# Fitting a minibinder to a Bacteroidota cation-binding protein

How can a small protein cover a surface that mixes oily side chains with many charged ones? This site on a cation-binding protein from Bacteroidota sets leucine and methionine among histidines, lysines and arginines, with loops beside its helices. Covering nonpolar groups is generally favorable, but stripping water from a charge is costly unless a polar partner replaces it.

Target sequence: MMSEPIKRHEALQPLSREHHQGLLLAMKVGKGLKKGVALNRIKKYVDWFFSHYLKSHFEAEEKYAFPILDDDHPGVQQALEEHRKIEAFVKSPMHGIQEEQLIEFKQLLEGHIRLEERQLFNEIQEKATAEELQKLEEVLNEADFCLTWSDEFWK

Starting minibinder, 77 residues: MESKSQKELREFIEKNGYDYEEVKYLNIVIPLIDFLIDYKDYIDAGFTKEDLIEFIKEEAYGGEKLVNLFIEFIKQR

Modelled complex:
């Protein structure tokens, strides 16, 4: 644990709240794997979550948040690579999915969110100009998490 | 309007010497009040108390005393 809590700039809070939902997705994947749930059921949920939440989340970060840092920032390059890896997993066929692929996806998503929350968002809010922060406040919208998923395999 | 769970958290935090209005929006992973808003829904969804405590311990990134206090609040529920 760190010594002091972080006050996340309000402009980035919508993205941080979506990160919380992403970490809950990772927990649900983990519980499904531990219970021996059919892997296709877990993958279906991952794909659904990506299409309804993560796709637009990645687009908003890439368009509005990451550009506040330099184009060649190593953390931004890592985050972009991780976006592409997550997208590739979602596009991969459901037929023949292996447990190891879901374990790797869970670890990738968790590490990716930690990179953004613990390093990149701190740097972004510190470097951003007042105009850039105002733009973020105007364009970032909190995702509507009222949609439900009927196959609650993690229970 | 303040829910029952929000009131319980506020009273617990203030009993332990914090000004709840100053700390409720501080991020330990997400704002503390957002965790509380969702707490019952986590339990109803089948996450155990231990799952939530483990999640907080793994993902919290600041405020050791406040994090430990919030974990203690969860343990008592």
């Amino acid at each position: 644990m760190m010594s002091e809590p972080i006050k996340r700039h309000e402009a980035l809070q919508p993205l941080s709240r979506e990160h919380h939902q992403g970490l809950l997705l990772a927990m649900k994947v983990g519980k499904g794997l531990k219970k021996g749930v059919a892997l296709n059921r877990i993958k279906k949920y991952v794909d659904w979550f990506f299409s309804h939440y993560l796709k637009s989340h990645f687009e908003a970060e890439e368009k509005y948040a990451f550009p506040i840092l330099d184009d060649d920032h190593p953390g931004v390059q890592q985050a972009l690579e991780e976006h592409r890896k997550i997208e590739a997993f979602v596009k991969s066929p459901m037929h023949g999915i292996q447990e190891e692929q879901l374990i790797e996806f869970k670890q990738l998503l968790e590490g990716h969110i930690r990179l953004e929350e613990r390093q990149l968002f701190n740097e972004i809010q510190e470097k951003a100009t007042a105009e850039e922060l105002q733009k973020l406040e105007e364009v970032l919208n909190e995702a509507d998490f009222c949609l439900t998923w009927s196959d609650e395999f993690w229970k | 309007m303040e829910s029952k769970s929000q009131k319980e958290l506020r009273e617990f935090i203030e009993k332990n010497g914090y000004d709840y209005e100053e700390v409720k929006y501080l991020n330990i992973v997400i704002p503390l009040i957002d965790f509380l808003i969702d707490y019952k829904d986590y339990i109803d969804a089948g996450f155990t108390k231990e799952d939530l405590i483990e999640f907080i311990k793994e993902e919290a990134y600041g405020g050791e005393k406040l994090v430990n206090l919030f974990i203690e609040f969860i343990k008592q529920r």

All structures and binding effects here are model predictions, and experiments might show otherwise. Each round mutates the template, the best design so far, and is compared with it. Mutations are always in the binder, and target residues are identified as such.

## The helical face and its edges

Problem: In round 1, what does L26M/D51L/E58N/E59Q do to the starting design?

Solution: It is expected to reduce affinity. In the template, L26 rests against target P5 and K7, D51 pairs with target K31, E58 has a backbone hydrogen bond with target R118, and E59 forms salt bridges with target R114 and R118. The variant cannot be placed reliably. Removing three acids from a face opposite basic residues is a plausible cause.

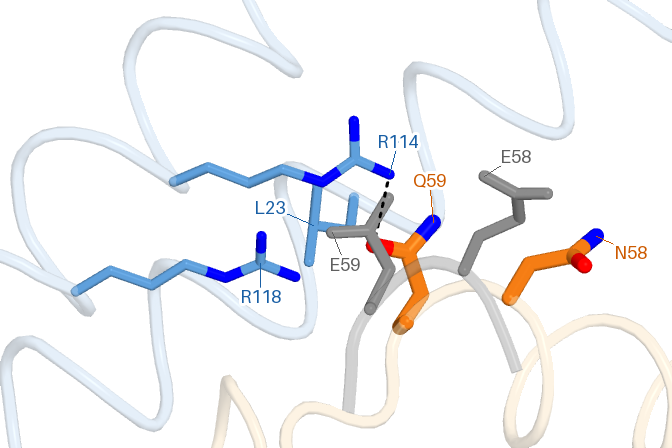
E59Q and E58N are shown with old side chains gray, new ones orange, and target L23, R114 and R118 blue. Dashes in these pictures mark polar contacts in a single prediction; the text goes by what most predictions agree on, which may be fewer bonds.

Problem: How does I30Q/D38H/G46V/D51L fare in round 2?

Solution: It underperforms in silico. The mutations replace I30, which leans on target H20, and again remove the acid facing target K31; D38 and G46 only graze the target. With no dependable model of the new complex, the blame cannot be divided.

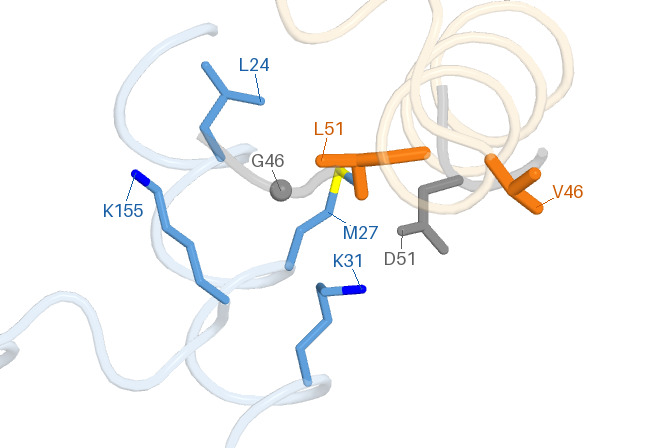
D51L and G46V are laid onto the template's pose near target M27, K31 and K155.

Problem: Round 3 makes D44Y in helix 3. What follows?

Solution: Predicted affinity is about the same, and the template stays. D44 has a backbone hydrogen bond with target K155, whereas tyrosine merely brushes that residue, so the bond appears dispensable.

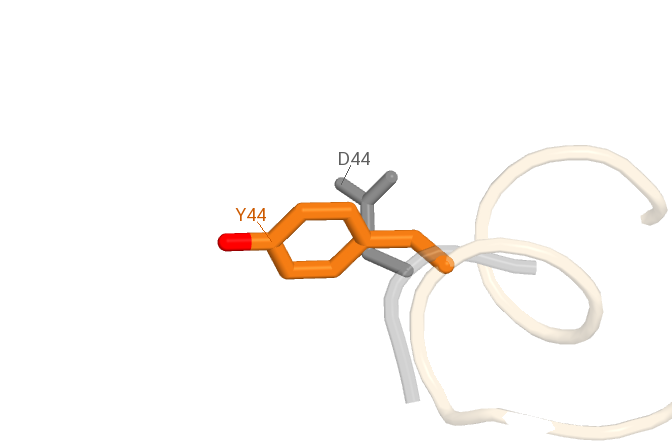
D44Y is shown with no target residue close enough to draw.

Problem: What comes of N27Y/D51E/V67M/N68L in round 4?

Solution: The variant matches the template in silico and is not kept. The longer E51 reaches target K34 as well as K31, but position 27 loses its backbone bond to target I6, and F35 and Y42 give up some contact with target H20. Positions 67 and 68 have no lasting target contact. Gains and losses may cancel.

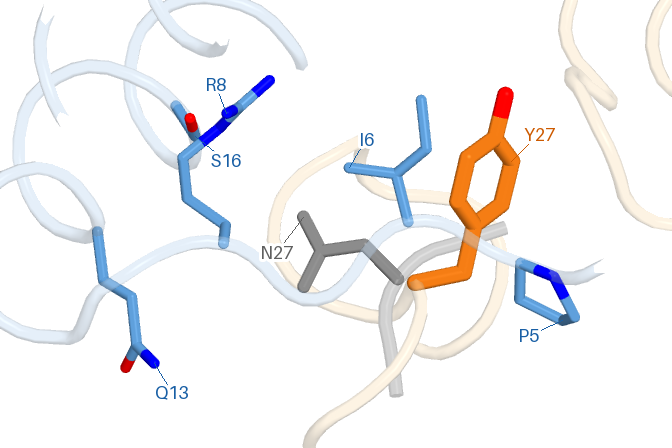
N27Y appears with target P5, I6, R8, Q13 and S16.

Problem: How does N27S/F35Y/D51E/E59N compare in round 5?

Solution: It is predicted to bind more tightly and becomes the template. E51 keeps the salt bridge to target K31. N59 replaces two salt bridges with a hydrogen bond to target R114, retaining the backbone bond with target R118. S27 and Y35 hold no steady contacts, while binder P31 now meets target H20. These shifts do not clearly explain the gain, but position 59 evidently can do without a charge.

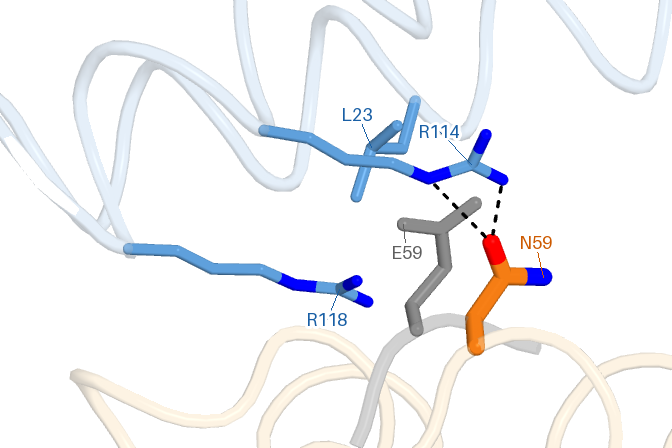
E59N appears with target L23, R114 and R118.

## The nonpolar patch and flanking loops

Problem: Round 6 puts G46R in the loop after helix 3. What is the effect?

Solution: Weaker binding is predicted. G46 has a backbone hydrogen bond with target K31, and the arginine variant finds no convincing placement. A long cation may be repelled by nearby target lysines, or the loop may need glycine's freedom to bend.

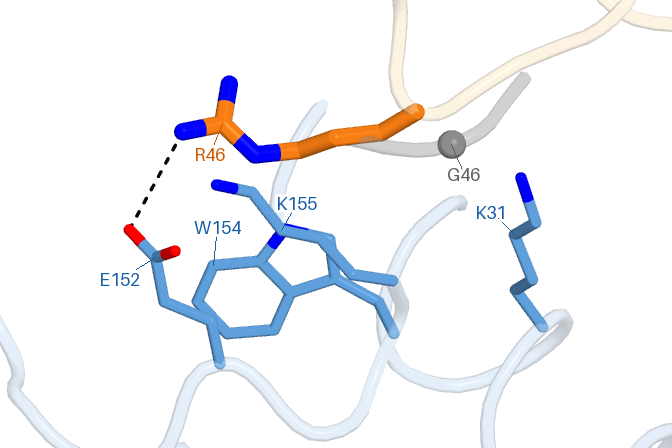
G46R is shown near target K31, E152, W154 and K155.

Problem: What happens with D34E/F55H/K65R/L66G in round 7?

Solution: The set underperforms in silico, leaving the binding geometry uncertain. In the template, D34 engages target H20, F55 covers target M27, and K65 touches target M2. Histidine may be too polar beside M27, and glycine at 66 may loosen helix 5, though neither effect is isolated.

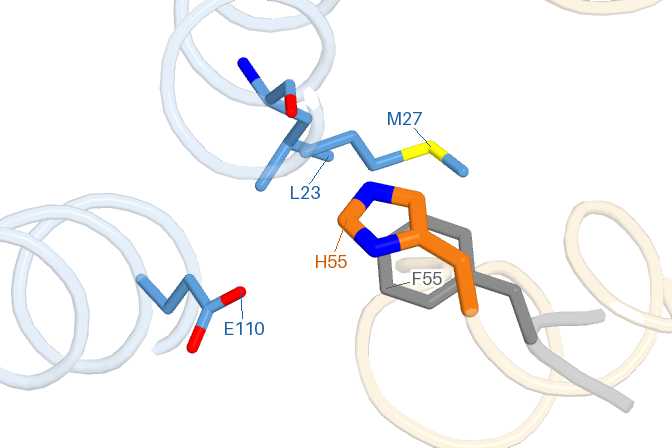
F55H is shown with target L23, M27 and E110.

Problem: Round 8 combines P31S/Y42M/G63F/K65F. How does it do?

Solution: It is expected to reduce affinity sharply. The template's P31, Y42 and K65 lie against target H20, L24 and M2 respectively, and G63 bonds backbone to backbone with target S3. Disturbing so many separate footholds may be the trouble, but the new contacts cannot be read with confidence.

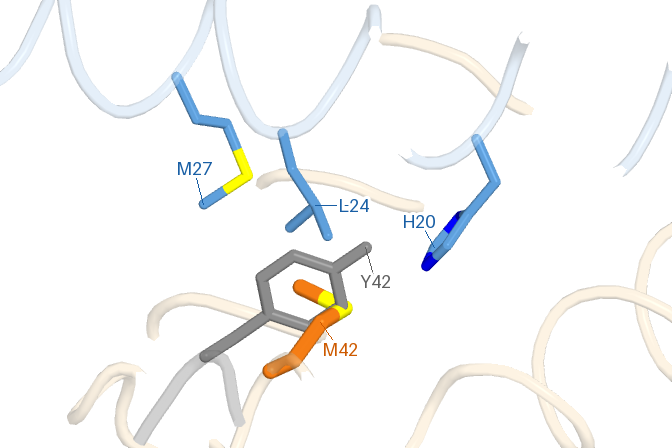
Y42M appears beside target H20, L24 and M27.

Problem: Where does L26F/L32Y/Y42F/F47H land in round 9?

Solution: The variant is predicted to bind far more weakly, and no trustworthy complex emerges. F47 ordinarily nestles against target M27, K28 and K31. Lysine has a hydrocarbon stalk, so this surface may suit phenylalanine better than polar histidine. The other mutations could contribute, including Y42F beside target L24.

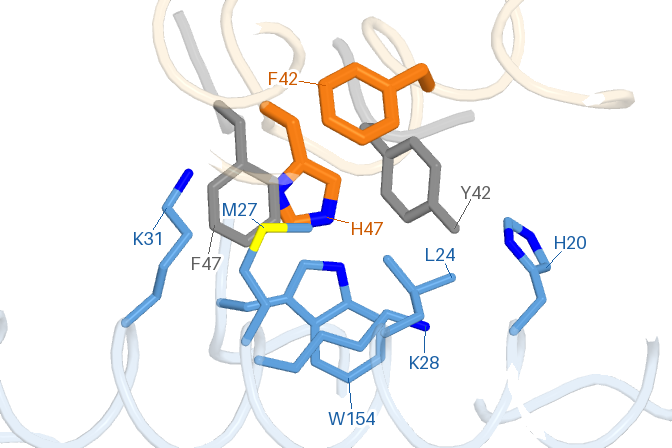
F47H and Y42F are shown among target H20, L24, M27, K28, K31 and W154.

Problem: What about L26M/Y42F/F47Y/Y61F in round 10?

Solution: This combination underperforms in silico. All four original residues pack against the target, including Y61 at target I6 and R118. Three mutations only add or remove a hydroxyl, yet the binding mode becomes uncertain, suggesting that conservative changes can matter at packed positions.

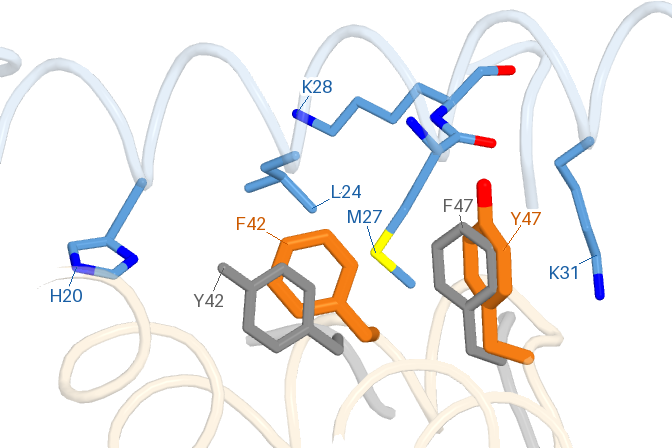
F47Y and Y42F are laid onto the template's pose near target H20, L24, M27, K28 and K31.

Problem: How does the design respond to E22Q/Y25A/L26A/E51Y in round 11?

Solution: Much weaker binding is predicted, with no well-defined arrangement on the target. L26A trims a side chain lying on target P5 and K7, and E51Y removes the charge paired with target K31. Either could matter; E22 and Y25 have little or no target contact in the template.

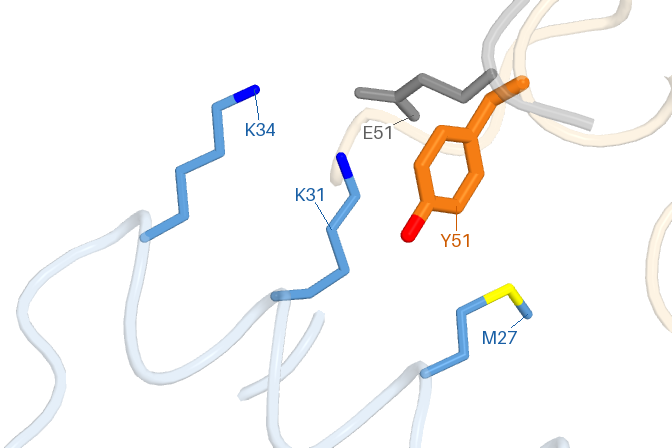
E51Y appears with target M27, K31 and K34.

Problem: What does Y25H/L26H/V29A/A45G change in round 12?

Solution: Expected affinity hardly moves, so the template stays. H25 makes a backbone bond with target R8 and a hydrogen bond to target Q13, where tyrosine only skims the surface. H26 covers target P5, I6 and K7, G45 gains a backbone bond with target W154, and position 29 loses its faint contact. Additional contacts need not improve a design.

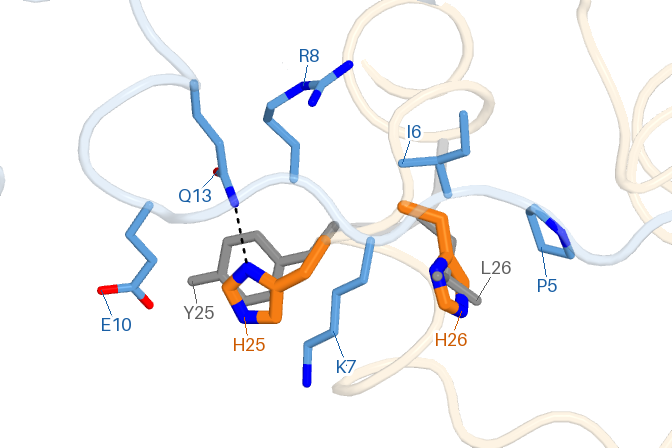
L26H and Y25H are shown along target P5, I6, K7, R8 and Q13.

Problem: Round 13 makes F55V in helix 4. What is the result?

Solution: It is expected to enhance affinity greatly and is carried forward. Valine, like phenylalanine, contacts target M27. Elsewhere, Y25 gains a backbone bond with target R8 and S27 bonds to the backbone of target I6, although L26, P31 and Y61 lose some packing. The smaller nonpolar side chain may let the whole binder settle into a better position.

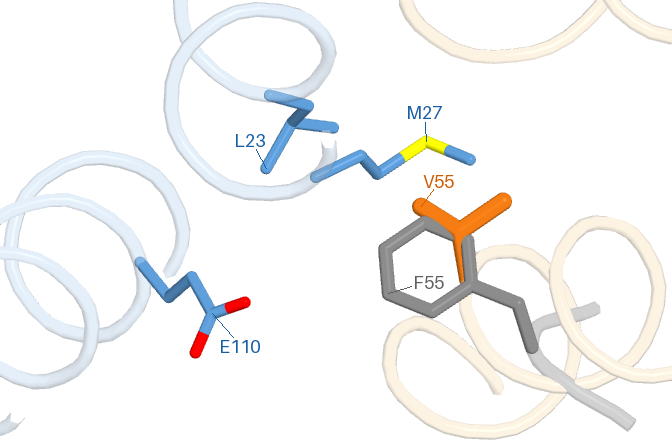
F55V is shown with target L23, M27 and E110.

## The target's N-terminal loop and neighboring helices

Problem: What does the loop mutation I28V do in round 14?

Solution: It performs about equally in silico and is not adopted. Both side chains sit against target P5, so the extra methyl group seems unimportant. P31 loses contact with target H19, and Y35 its bond to the backbone of target H20, without apparent cost.

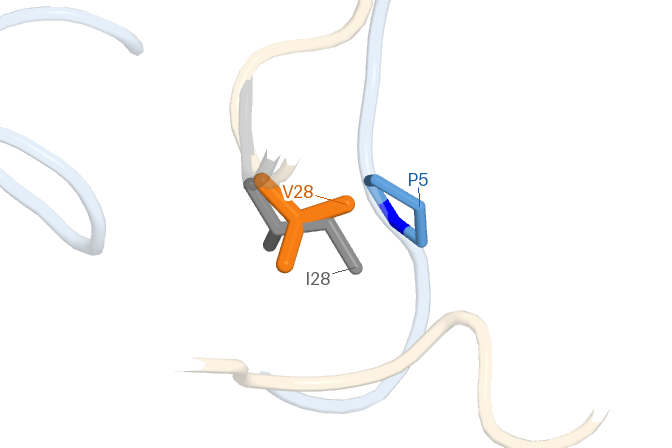
I28V appears next to target P5.

Problem: How does L26Q/S27Y/V55L/E58D fare in round 15?

Solution: It underperforms by a wide margin in silico. Q26 barely reaches target I6, where leucine packs, D58 lacks glutamate's salt bridge to target R114, and Y25 loses its backbone bond with target R8. Y27 retains the backbone bond to target I6, and L55 still meets target M27. Added bulk at 55 might undo the fit that valine allows, but the four effects are entangled.

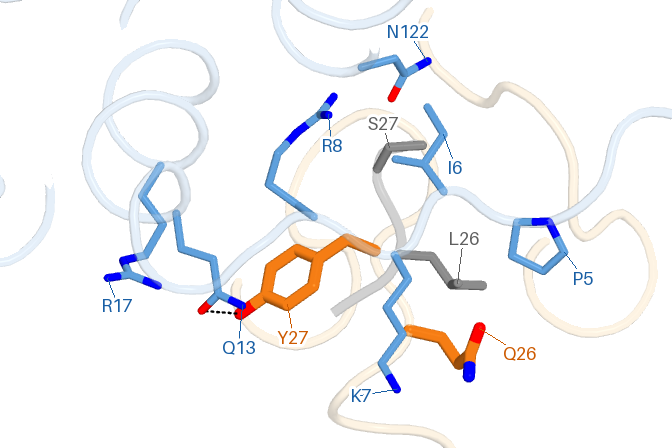
S27Y and L26Q are shown near target P5, I6, K7 and R8.

Problem: What follows from Y20F/I28V/Y35F/G63D in round 16?

Solution: The variant outperforms the template in silico and replaces it. Returning to phenylalanine at 35 gives up hydrogen bonds to the target backbone but extends packing from target H20 and M27 to L23 and L24. V28 adds contacts with target E117 and R118, while F20 has no steady target contact and D63 only a marginal one. Fuller coverage of the nonpolar patch is a plausible explanation, though Y35F is never tested alone.

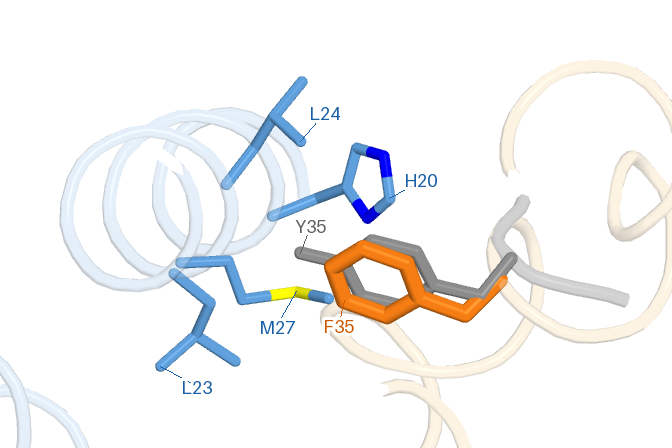
Y35F appears with target H20, L23, L24 and M27.

Problem: Round 17 introduces G46S. What is the effect?

Solution: Binding is predicted to be far weaker. Serine keeps the backbone bond with target K31, while binder V28 loses its contacts with target E117 and R118. The local contacts do not explain so large a drop. Since arginine also underperforms here, the loop may need a shape or tight clearance that only glycine permits.

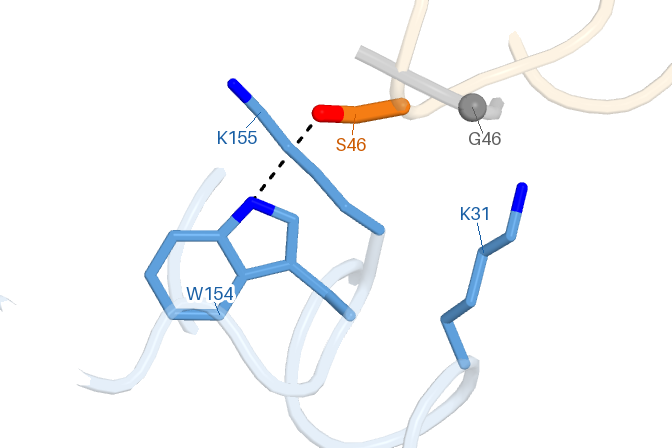
G46S is shown near target K31, W154 and K155.

Problem: How does S27N compare in round 18?

Solution: Predicted affinity is essentially unchanged, and serine stays. Asparagine preserves the bonds to target I6 and adds hydrogen bonds to target N122 and the backbone of target E117. V28 loses the same contacts as in round 17, which suggests that their loss alone does not account for that round's result.

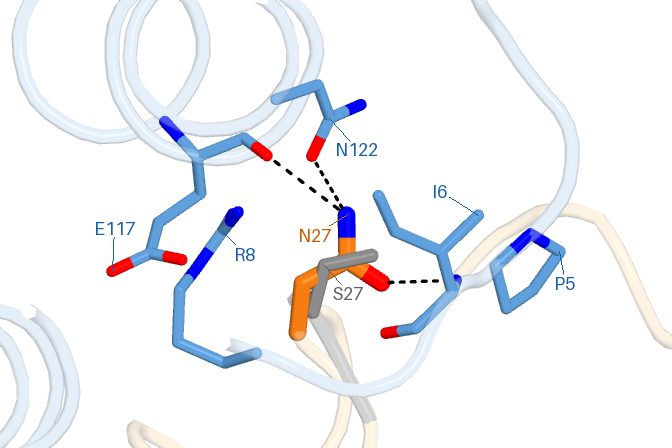
S27N appears with target P5, I6, R8, E117 and N122.

## The whole interface

The best design comes from round 16 and is predicted to bind far more tightly than the start. Rounds 5, 13 and 16 together give it Y20F/N27S/I28V/D51E/F55V/E59N/G63D, with position 35 back at phenylalanine. Its interface is modelled with confidence.

Final sequence: MESKSQKELREFIEKNGYDFEEVKYLSVVIPLIDFLIDYKDYIDAGFTKEELIEVIKENAYGDEKLVNLFIEFIKQR

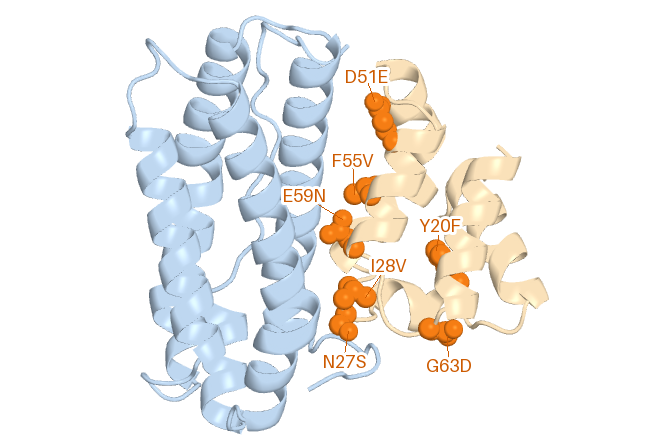
The final complex shows the target in pale blue and the binder in pale orange, with side chains that differ from the start as orange spheres.

The predictions favor a nonpolar center over target L23, L24 and M27, supplied by binder F35, Y42, F47 and V55. The clearest single-mutation evidence supports compact valine over phenylalanine at 55, and glycine at 46. Nearby, I30 lies along target Q13, S16 and R17, while P31, D34 and Y42 surround target H20.

Around that center, they favor an acid at 51 facing target K31 and K34, while neutral asparagine serves at 59 beside target R114, with E58 and Y61 at target R118. Binder residues 25 to 28 hold the target's N-terminal loop through backbone hydrogen bonds and packing. This stretch allows some choice, including serine or asparagine at 27 and valine or isoleucine at 28.

Above all, the predictions argue against replacing G46. More tentatively, because the evidence comes from combined mutations, they disfavor removing the acid at 51, placing more polar side chains at 47 or 55, and enlarging V55 to leucine.